User: What surface does this nanobody cover on its target, a Mycoplasma acyl carrier protein?

Target: MNIKTEIIAALKKATKIKITENTKISELGIDSLDLMDLIMEAEGKIGSELSDDVITSLKEKTVKDIIEEFEKIAK

Starting binder: DVQLVESGGGLVQPGGSLRLSCAASGDTSSIARMGWYRQAPGKQRELVATIYRDGRTRYADSVKGRFTISRDNAKNTVYLQMNSLRPEDTAVYYCNAIAARYDVFFASYWGQGTLVTVSS

In silico complex, binder last:
């Protein structure tokens, strides 16, 4: 599974905003509950969970940062 | 703000069962995820089980098939049913809640913990 491709595809479906790796999560126009649903789907495919510290810092992260966090927990 | 209070910990023999409760109060309508973590002396806190707003659950491999997380929405309470307990399950168990805020903001809340000791 290519984590980068899966996460970018999920974000593109959830927002009309143009996405680059430097796009901030806060700029996507996705509300927090919908974002949590996307995170949960990705965690299910990977089989691991993001920590609460990562989740609470999402407002400060870019698309690239989120991909890297998921890559850290992937097996 | 969200307040979490754990209960149900205690001393139990190997092979026994316990049910932990985590009562949430305050702004509970914004909770997106609740879960149980545990920390044994000298070890890092580890995930045990989580339950999401839509009811989906996840478990650590070490507890799958033995522990069940569930929720009673009327009481804003999450439970951890722990069966077939082993000495390595001995730890302080913490309840965690992730609350959704405006846009992509989340807040994390923790209870004070409840001790579970599995020993003969």
């Amino acid at each position: 599974m290519n984590i980068k491709t899966e996460i970018i595809a999920a974000l593109k479906k959830a927002t009309k905003i143009k996405i680059t790796e430097n796009t901030k999560i806060s700029e996507l126009g996705i509300d927090s509950l919908d974002l949590m649903d996307l995170i949960m789907e990705a965690e299910g495919k990977i089989g691991s969970e993001l920590s609460d510290d990562v989740i609470t810092s999402l407002k400060e992260k870019t698309v690239k940062d989120i991909i890297e966090e998921f890559e850290k927990i992937a097996k | 703000d969200v307040q979490l209070v754990e209960s149900g910990g205690g001393l139990v023999q190997p092979g026994g069962s316990l049910r932990l409760s985590c009562a949430a109060s305050g702004d509970t309508s914004s909770i997106a995820r609740m879960g149980w973590y545990r920390q044994a002396p000298g070890k890092q806190r580890e995930l045990v089980a989580t339950i999401y707003r839509d009811g989906r659950t996840r478990y650590a491999d070490s507890v799958k098939g033995r522990f069940t997380i569930s929720r009673d929405n009327a009481k804003n309470t999450v439970y951890l049913q722990m069966n077939s307990l082993r000495p390595e399950d001995t730890a302080v168990y913490y309840c965690n809640a992730i609350a959704a805020r405006y846009d992509v903001f989340f807040a994390s809340y923790w209870g004070q913990g409840t001790l579970v000791t599995v020993s003969s």

Model: It covers helices and loops bearing hydrophobic L33, L35, M36, M40 and I55, along with S32 and acidic E43, E49 and D52. Numbering is sequential along each chain, with no antibody scheme. Every structure and change in binding here is computed, not measured. Each round is compared with the reference, the best design so far.

User: The first round is Y102E, in CDR3. Does it favour or disfavour binding?

Model: Neither, by prediction. Tyrosine and glutamate both just graze target S32, so there seems little to lose or gain. The starting design remains the reference.

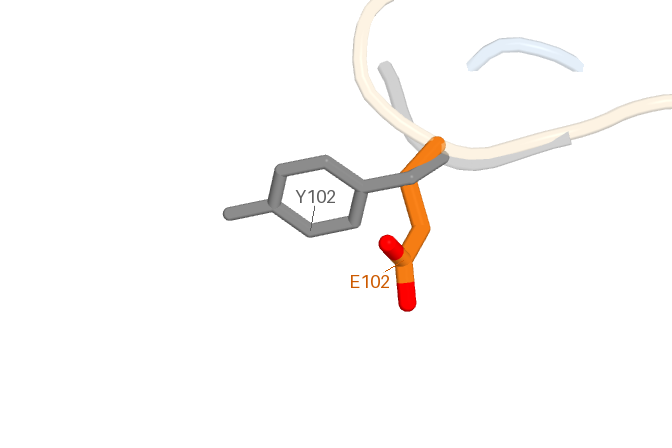
Y102E, with no target residue near enough to draw; close-ups show old side chains gray, new ones orange and target residues blue. These views use one predicted model apiece and draw its polar contacts as dashes; the text counts only contacts that most of the models share.

User: Are Y102P and A107E, both in CDR3, likely to strengthen binding?

Model: Yes, likely, and both enter the reference. Before and after, position 102 only brushes target S32 and position 107 target T56. Elsewhere, binder Y37 gains a hydrogen bond to the target's D52 backbone, while binder F106 leaves target L58. Proline may stiffen the loop, but neither substitution can be credited alone.

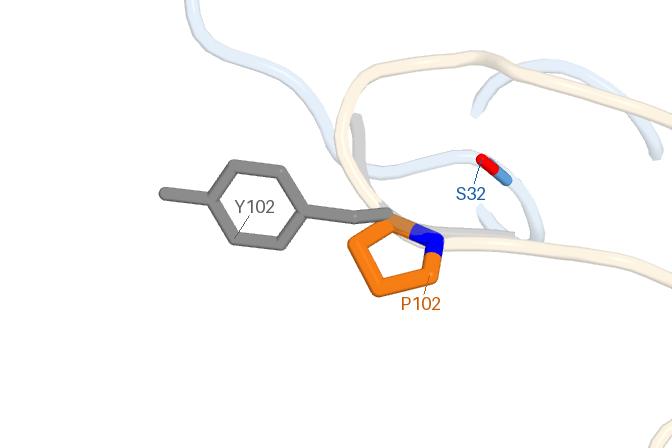
Y102P beside target S32.

User: Does F106I, in CDR3, raise, lower or preserve binding?

Model: It lowers predicted binding and is dropped. The phenylalanine rests against target S32, L35, M36, I55 and T56, whereas isoleucine reaches only M36 and I55. The smaller, branched side chain probably underfills this largely hydrophobic patch, and new salt bridges elsewhere do not compensate.

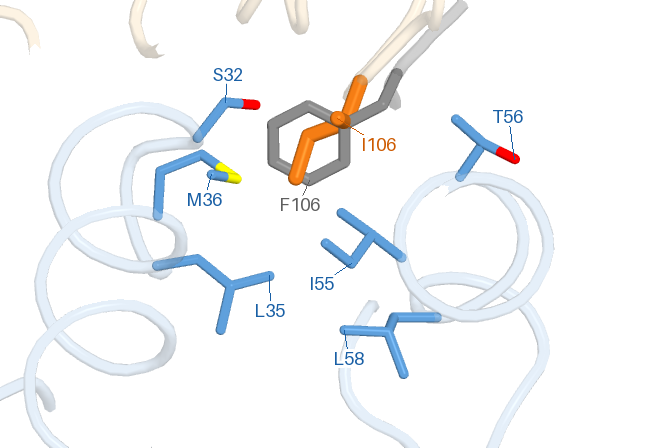
F106I among target S32, L35, M36, I55, T56 and L58.

User: Would you keep or drop P102H, in CDR3?

Model: Either way; predicted binding hardly shifts, so proline stays. Histidine skims target S32 just as proline does. This suggests a tolerant position, and weakens the idea that proline's stiffness matters.

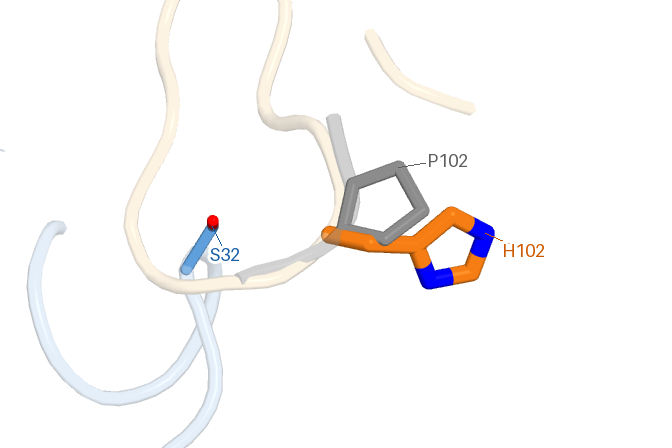
P102H beside target S32.

User: Suppose R58N in CDR2 and F105N in CDR3 are introduced. What happens?

Model: Probably little change, and the reference stands. Position 58 loosens its contact with target E49, while position 105 loses a backbone hydrogen bond to target S32 and its packing against K59. Binder R33 and T50 gain polar contacts with target E49, which may offset those losses.

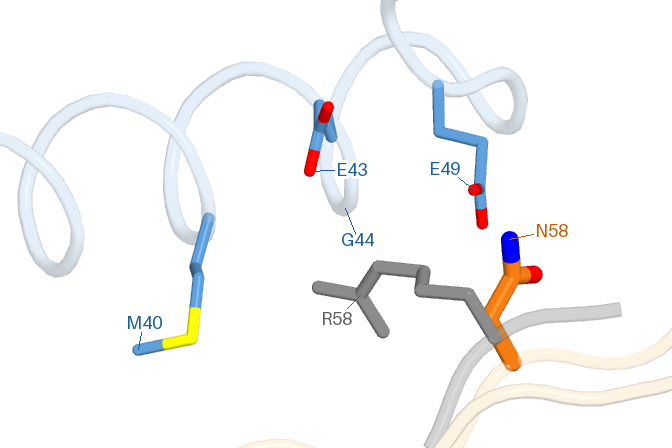
R58N near target M40, E43, G44 and E49.

User: Would S108D, in CDR3, be preferred over the reference?

Model: No, the reference is predicted to bind far better. Serine hydrogen-bonds to target D52 and sits snugly against it. Aspartate puts a negative charge beside that carboxylate, so repulsion is the likely cause.

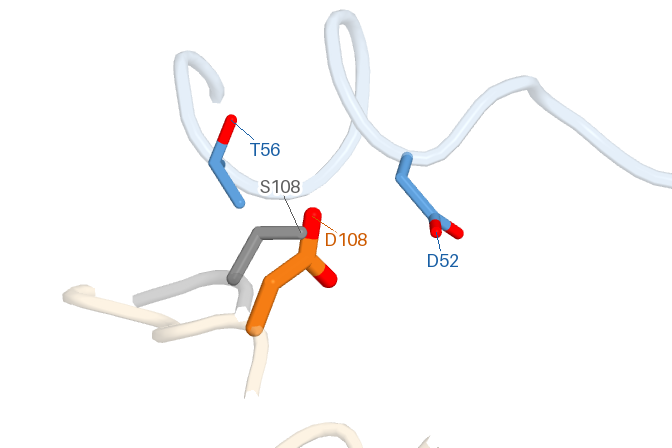
S108D near target D52 and T56.

User: Do Y52R and Y59F, in CDR2, favour or disfavour binding?

Model: They strongly disfavour it in the prediction and are discarded. Binder Y52 lies against target M36 and M40 and hydrogen-bonds to E43, while Y59 scarcely reaches target E49. The variant has no reliable modelled pose. Losing the ring on the methionines is the likelier cause, though the pair cannot be separated.

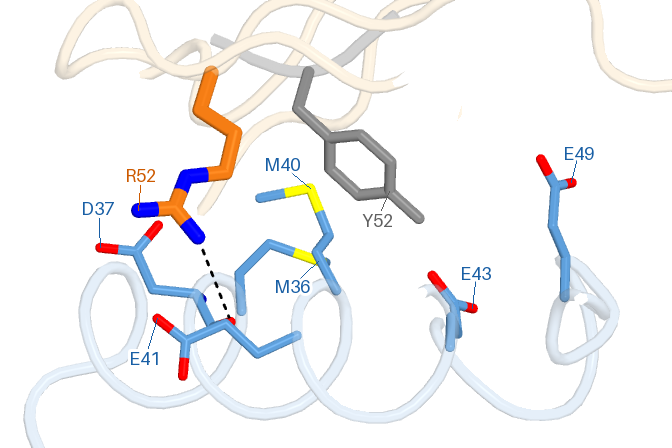
Y52R amid target M36, D37, M40, E41, E43 and E49.

User: Is F106V, in CDR3, likely to strengthen binding?

Model: No, it probably weakens it greatly, so phenylalanine stays. No dependable pose emerges. Valine is smaller still than isoleucine, and presumably cannot span the patch from target L35 and M36 to I55 and T56.

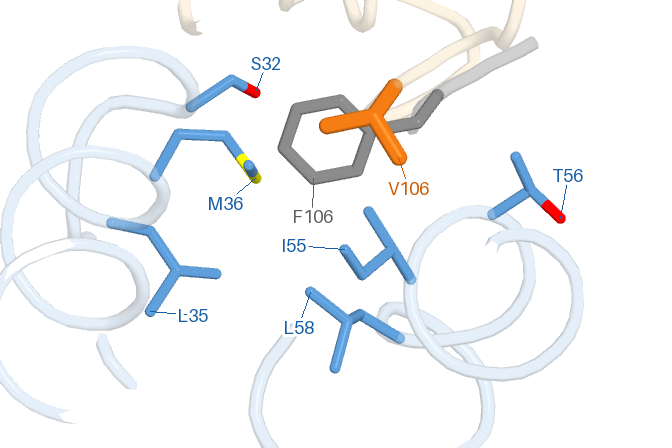
F106V among target S32, L35, M36, I55, T56 and L58.

User: Do R56L in CDR2 and S108A in CDR3 raise, lower or preserve binding?

Model: They lower predicted binding, and neither is kept. Leucine touches target M40 as arginine does, but alanine has no hydroxyl to bond with target D52. That lost hydrogen bond is a plausible cause, although removing a positive charge near an acidic target could also count.

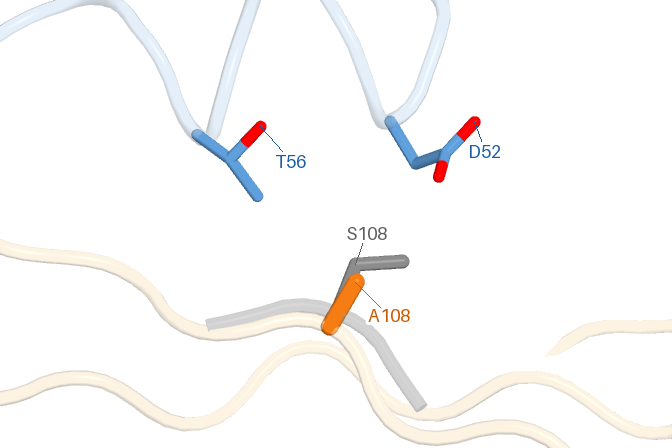
S108A near target D52 and T56.

User: Would you keep or drop Y52F in CDR2 with I98L in CDR3?

Model: Drop them; predicted binding suffers badly. Phenylalanine keeps target M40 and picks up E49, but loses M36 and the hydrogen bond to E43. Leucine keeps target I55 but loses D52. Both substitutions look conservative, so the hydroxyl, the branching or both may matter closely.

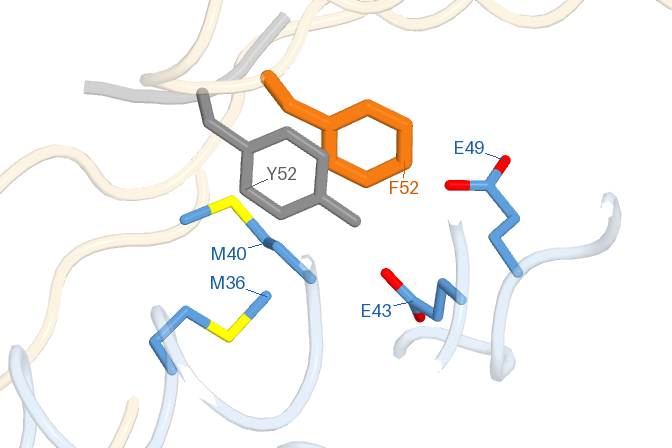
Y52F near target M36, M40, E43 and E49.

User: Suppose R58Y is introduced in CDR2. What happens?

Model: Binding would probably weaken, so arginine stays. Tyrosine retains the contact with target E49 and adds S48, while binder R33 loses a salt bridge to target E43. Charge alone is a doubtful explanation, since asparagine here is tolerated alongside F105N; the bulky ring may disturb its neighbours.

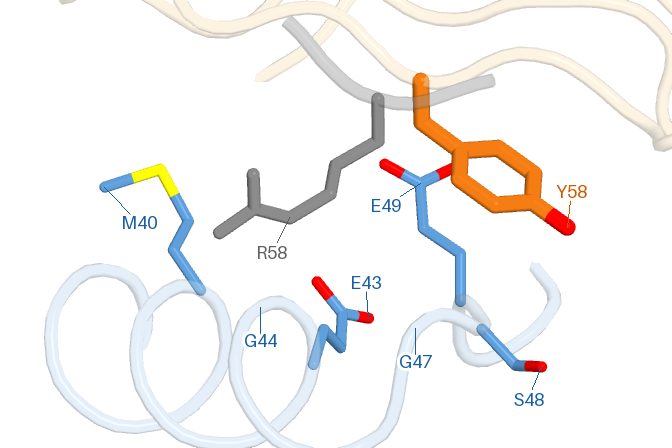
R58Y near target E43, G47, S48 and E49.

User: Would S30M in CDR1 with F105Q in CDR3 be preferred over the reference?

Model: Yes, the pair is predicted to bind better and becomes the reference. Serine has no stable target contact, whereas methionine reaches target L33. Glutamine gives up the backbone hydrogen bond to target S32 and only grazes K59. Binder R33 and Y37 also gain polar contacts with target E49. The added hydrophobic contact may help, but its share is not isolated.

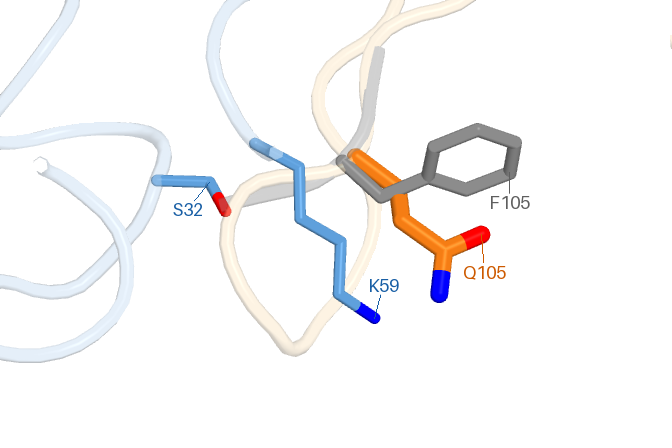
F105Q near target S32 and K59.

User: Do R53Y in CDR2 and F106L in CDR3 favour or disfavour binding?

Model: Neither, as modelled, so the reference is unchanged. Tyrosine keeps arginine's contact with target L33 and adds a hydrogen bond to target D37. Leucine holds target S32, L35, M36 and I55 but loses T56 and L58. A gain may cancel a loss, or leucine may simply fit adequately.

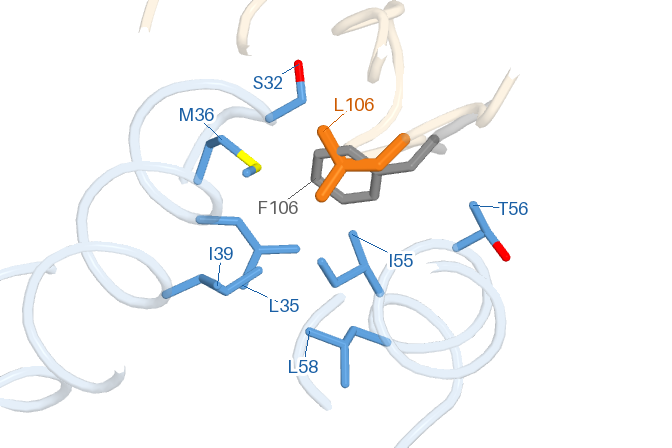
F106L among target S32, L35, M36, I39, I55, T56 and L58.

User: Is A32V, in CDR1, likely to strengthen binding?

Model: Yes, likely, and it joins the reference. Both side chains touch target M36, but valine's extra methyl groups probably fill the space better. Binder Y52 also regains target M36, and binder R33 and T50 form hydrogen bonds to the target's L50 backbone and E49, respectively.

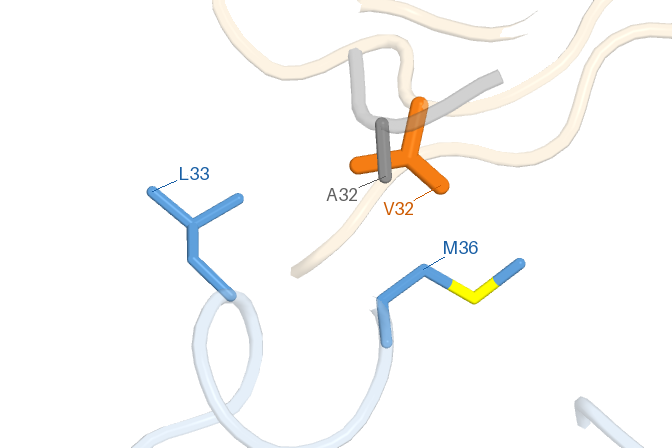
A32V beside target L33 and M36.

User: Does I98N, in CDR3, raise, lower or preserve binding?

Model: It lowers predicted binding sharply and is rejected. Isoleucine nestles against target D52 and I55. Asparagine keeps I55 and even hydrogen-bonds to D52, but binder R33 and Y37 lose their bonds to target E49. The new bond apparently cannot repay putting a polar amide against a hydrophobic neighbour.

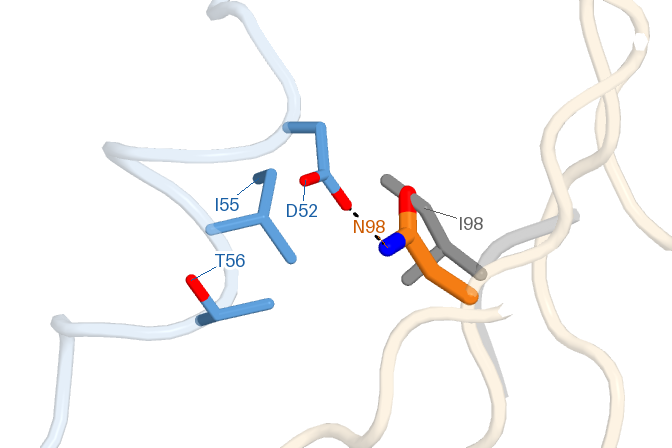
I98N near target D52, I55 and T56.

User: Would you keep or drop R58N in CDR2 with F106I in CDR3?

Model: Drop them; predicted binding falls steeply. Arginine at 58 now hydrogen-bonds to the backbone of target E43 and G47, which asparagine trades for a bond to E49. Isoleucine again reaches only target M36 and I55. F106I is unfavourable alone, and the lost backbone bonds may add to the cost.

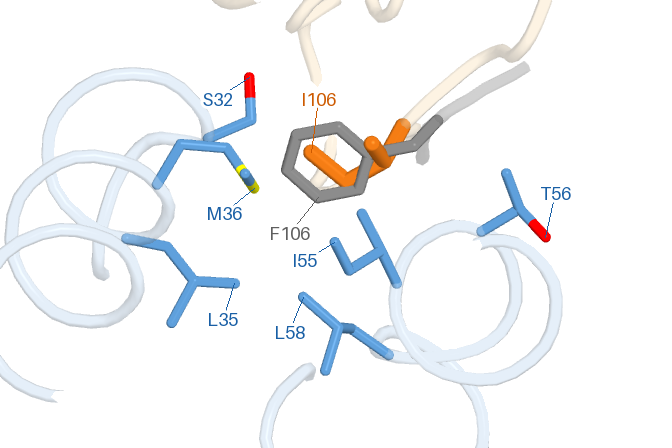
F106I, paired with R58N, among target S32, L35, M36, I55, T56 and L58.

User: Suppose R33E in CDR1 and F106L in CDR3 are introduced. What happens?

Model: Binding would probably weaken greatly, so neither stays. Binder R33 forms a salt bridge with target E49 and a hydrogen bond to its L50 backbone; the variant has no trustworthy pose. Since F106L is tolerated alongside R53Y, suspicion falls on the charge reversal facing E49, though it is not tested alone.

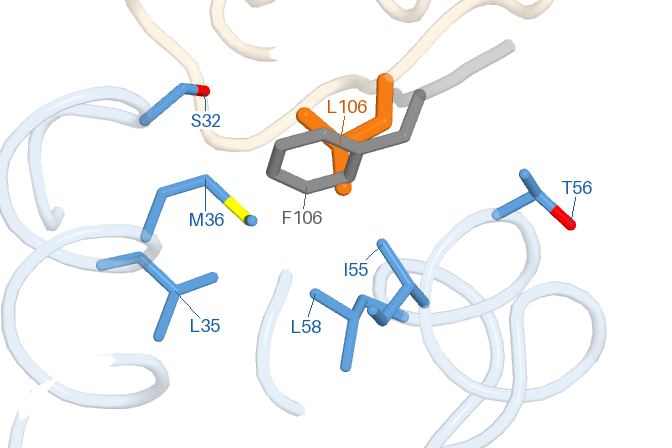
F106L, paired with R33E, among target S32, L35, M36, I55, T56 and L58.

User: Would R56L in CDR2 with F106I in CDR3 be preferred over the reference?

Model: No, the reference is predicted to bind far better. Arginine at 56 now touches target M40 and hydrogen-bonds to its backbone, whereas leucine makes no lasting contact. Isoleucine keeps target L35, M36 and I55 but loses S32, T56 and L58. Both losses may contribute.

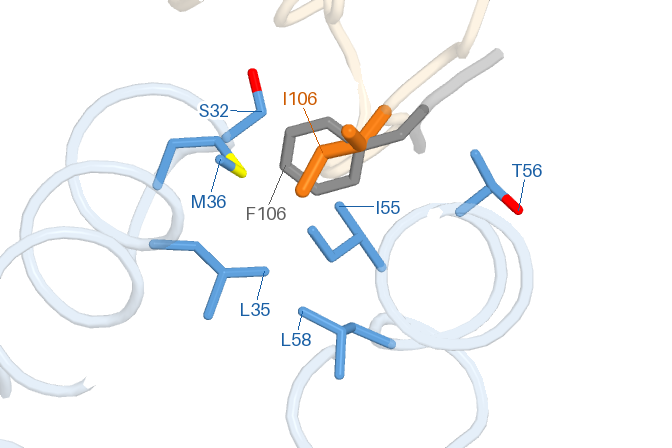
F106I, paired with R56L, among target S32, L35, M36, I55, T56 and L58.

User: Which design comes out best, and what does this target want?

Model: The best carries S30M, A32V, Y102P, F105Q and A107E. It has a confidently modelled interface and is predicted to bind far better than the start.

Final binder: DVQLVESGGGLVQPGGSLRLSCAASGDTSMIVRMGWYRQAPGKQRELVATIYRDGRTRYADSVKGRFTISRDNAKNTVYLQMNSLRPEDTAVYYCNAIAARPDVQFESYWGQGTLVTVSS

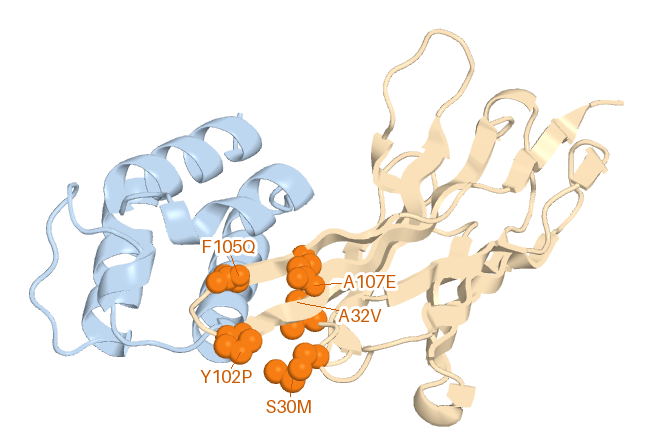
The final complex, with the target pale blue, the binder pale orange and substituted side chains as orange spheres.

The predictions favour well-fitted hydrophobic side chains over the target's nonpolar patch: phenylalanine at binder 106 against L35, M36 and I55, isoleucine at 98 against I55, valine at 32 against M36, and possibly methionine at 30 against L33. Tyrosine at 52 suits both the target's methionines and its E43.

Around the acidic residues, they favour positive charge and hydrogen-bond donors: binder R33, Y37 and T50 facing target E49, binder S108 and W110 facing target D52, and binder R56 and R58 reaching the target's backbone. Binder positions 102 and 105 appear more forgiving.

They argue against isoleucine or valine at 106, asparagine at 98, tyrosine at 58, aspartate at 108 and, on the evidence of paired substitutions only, glutamate at 33 or replacing the binder's Y52.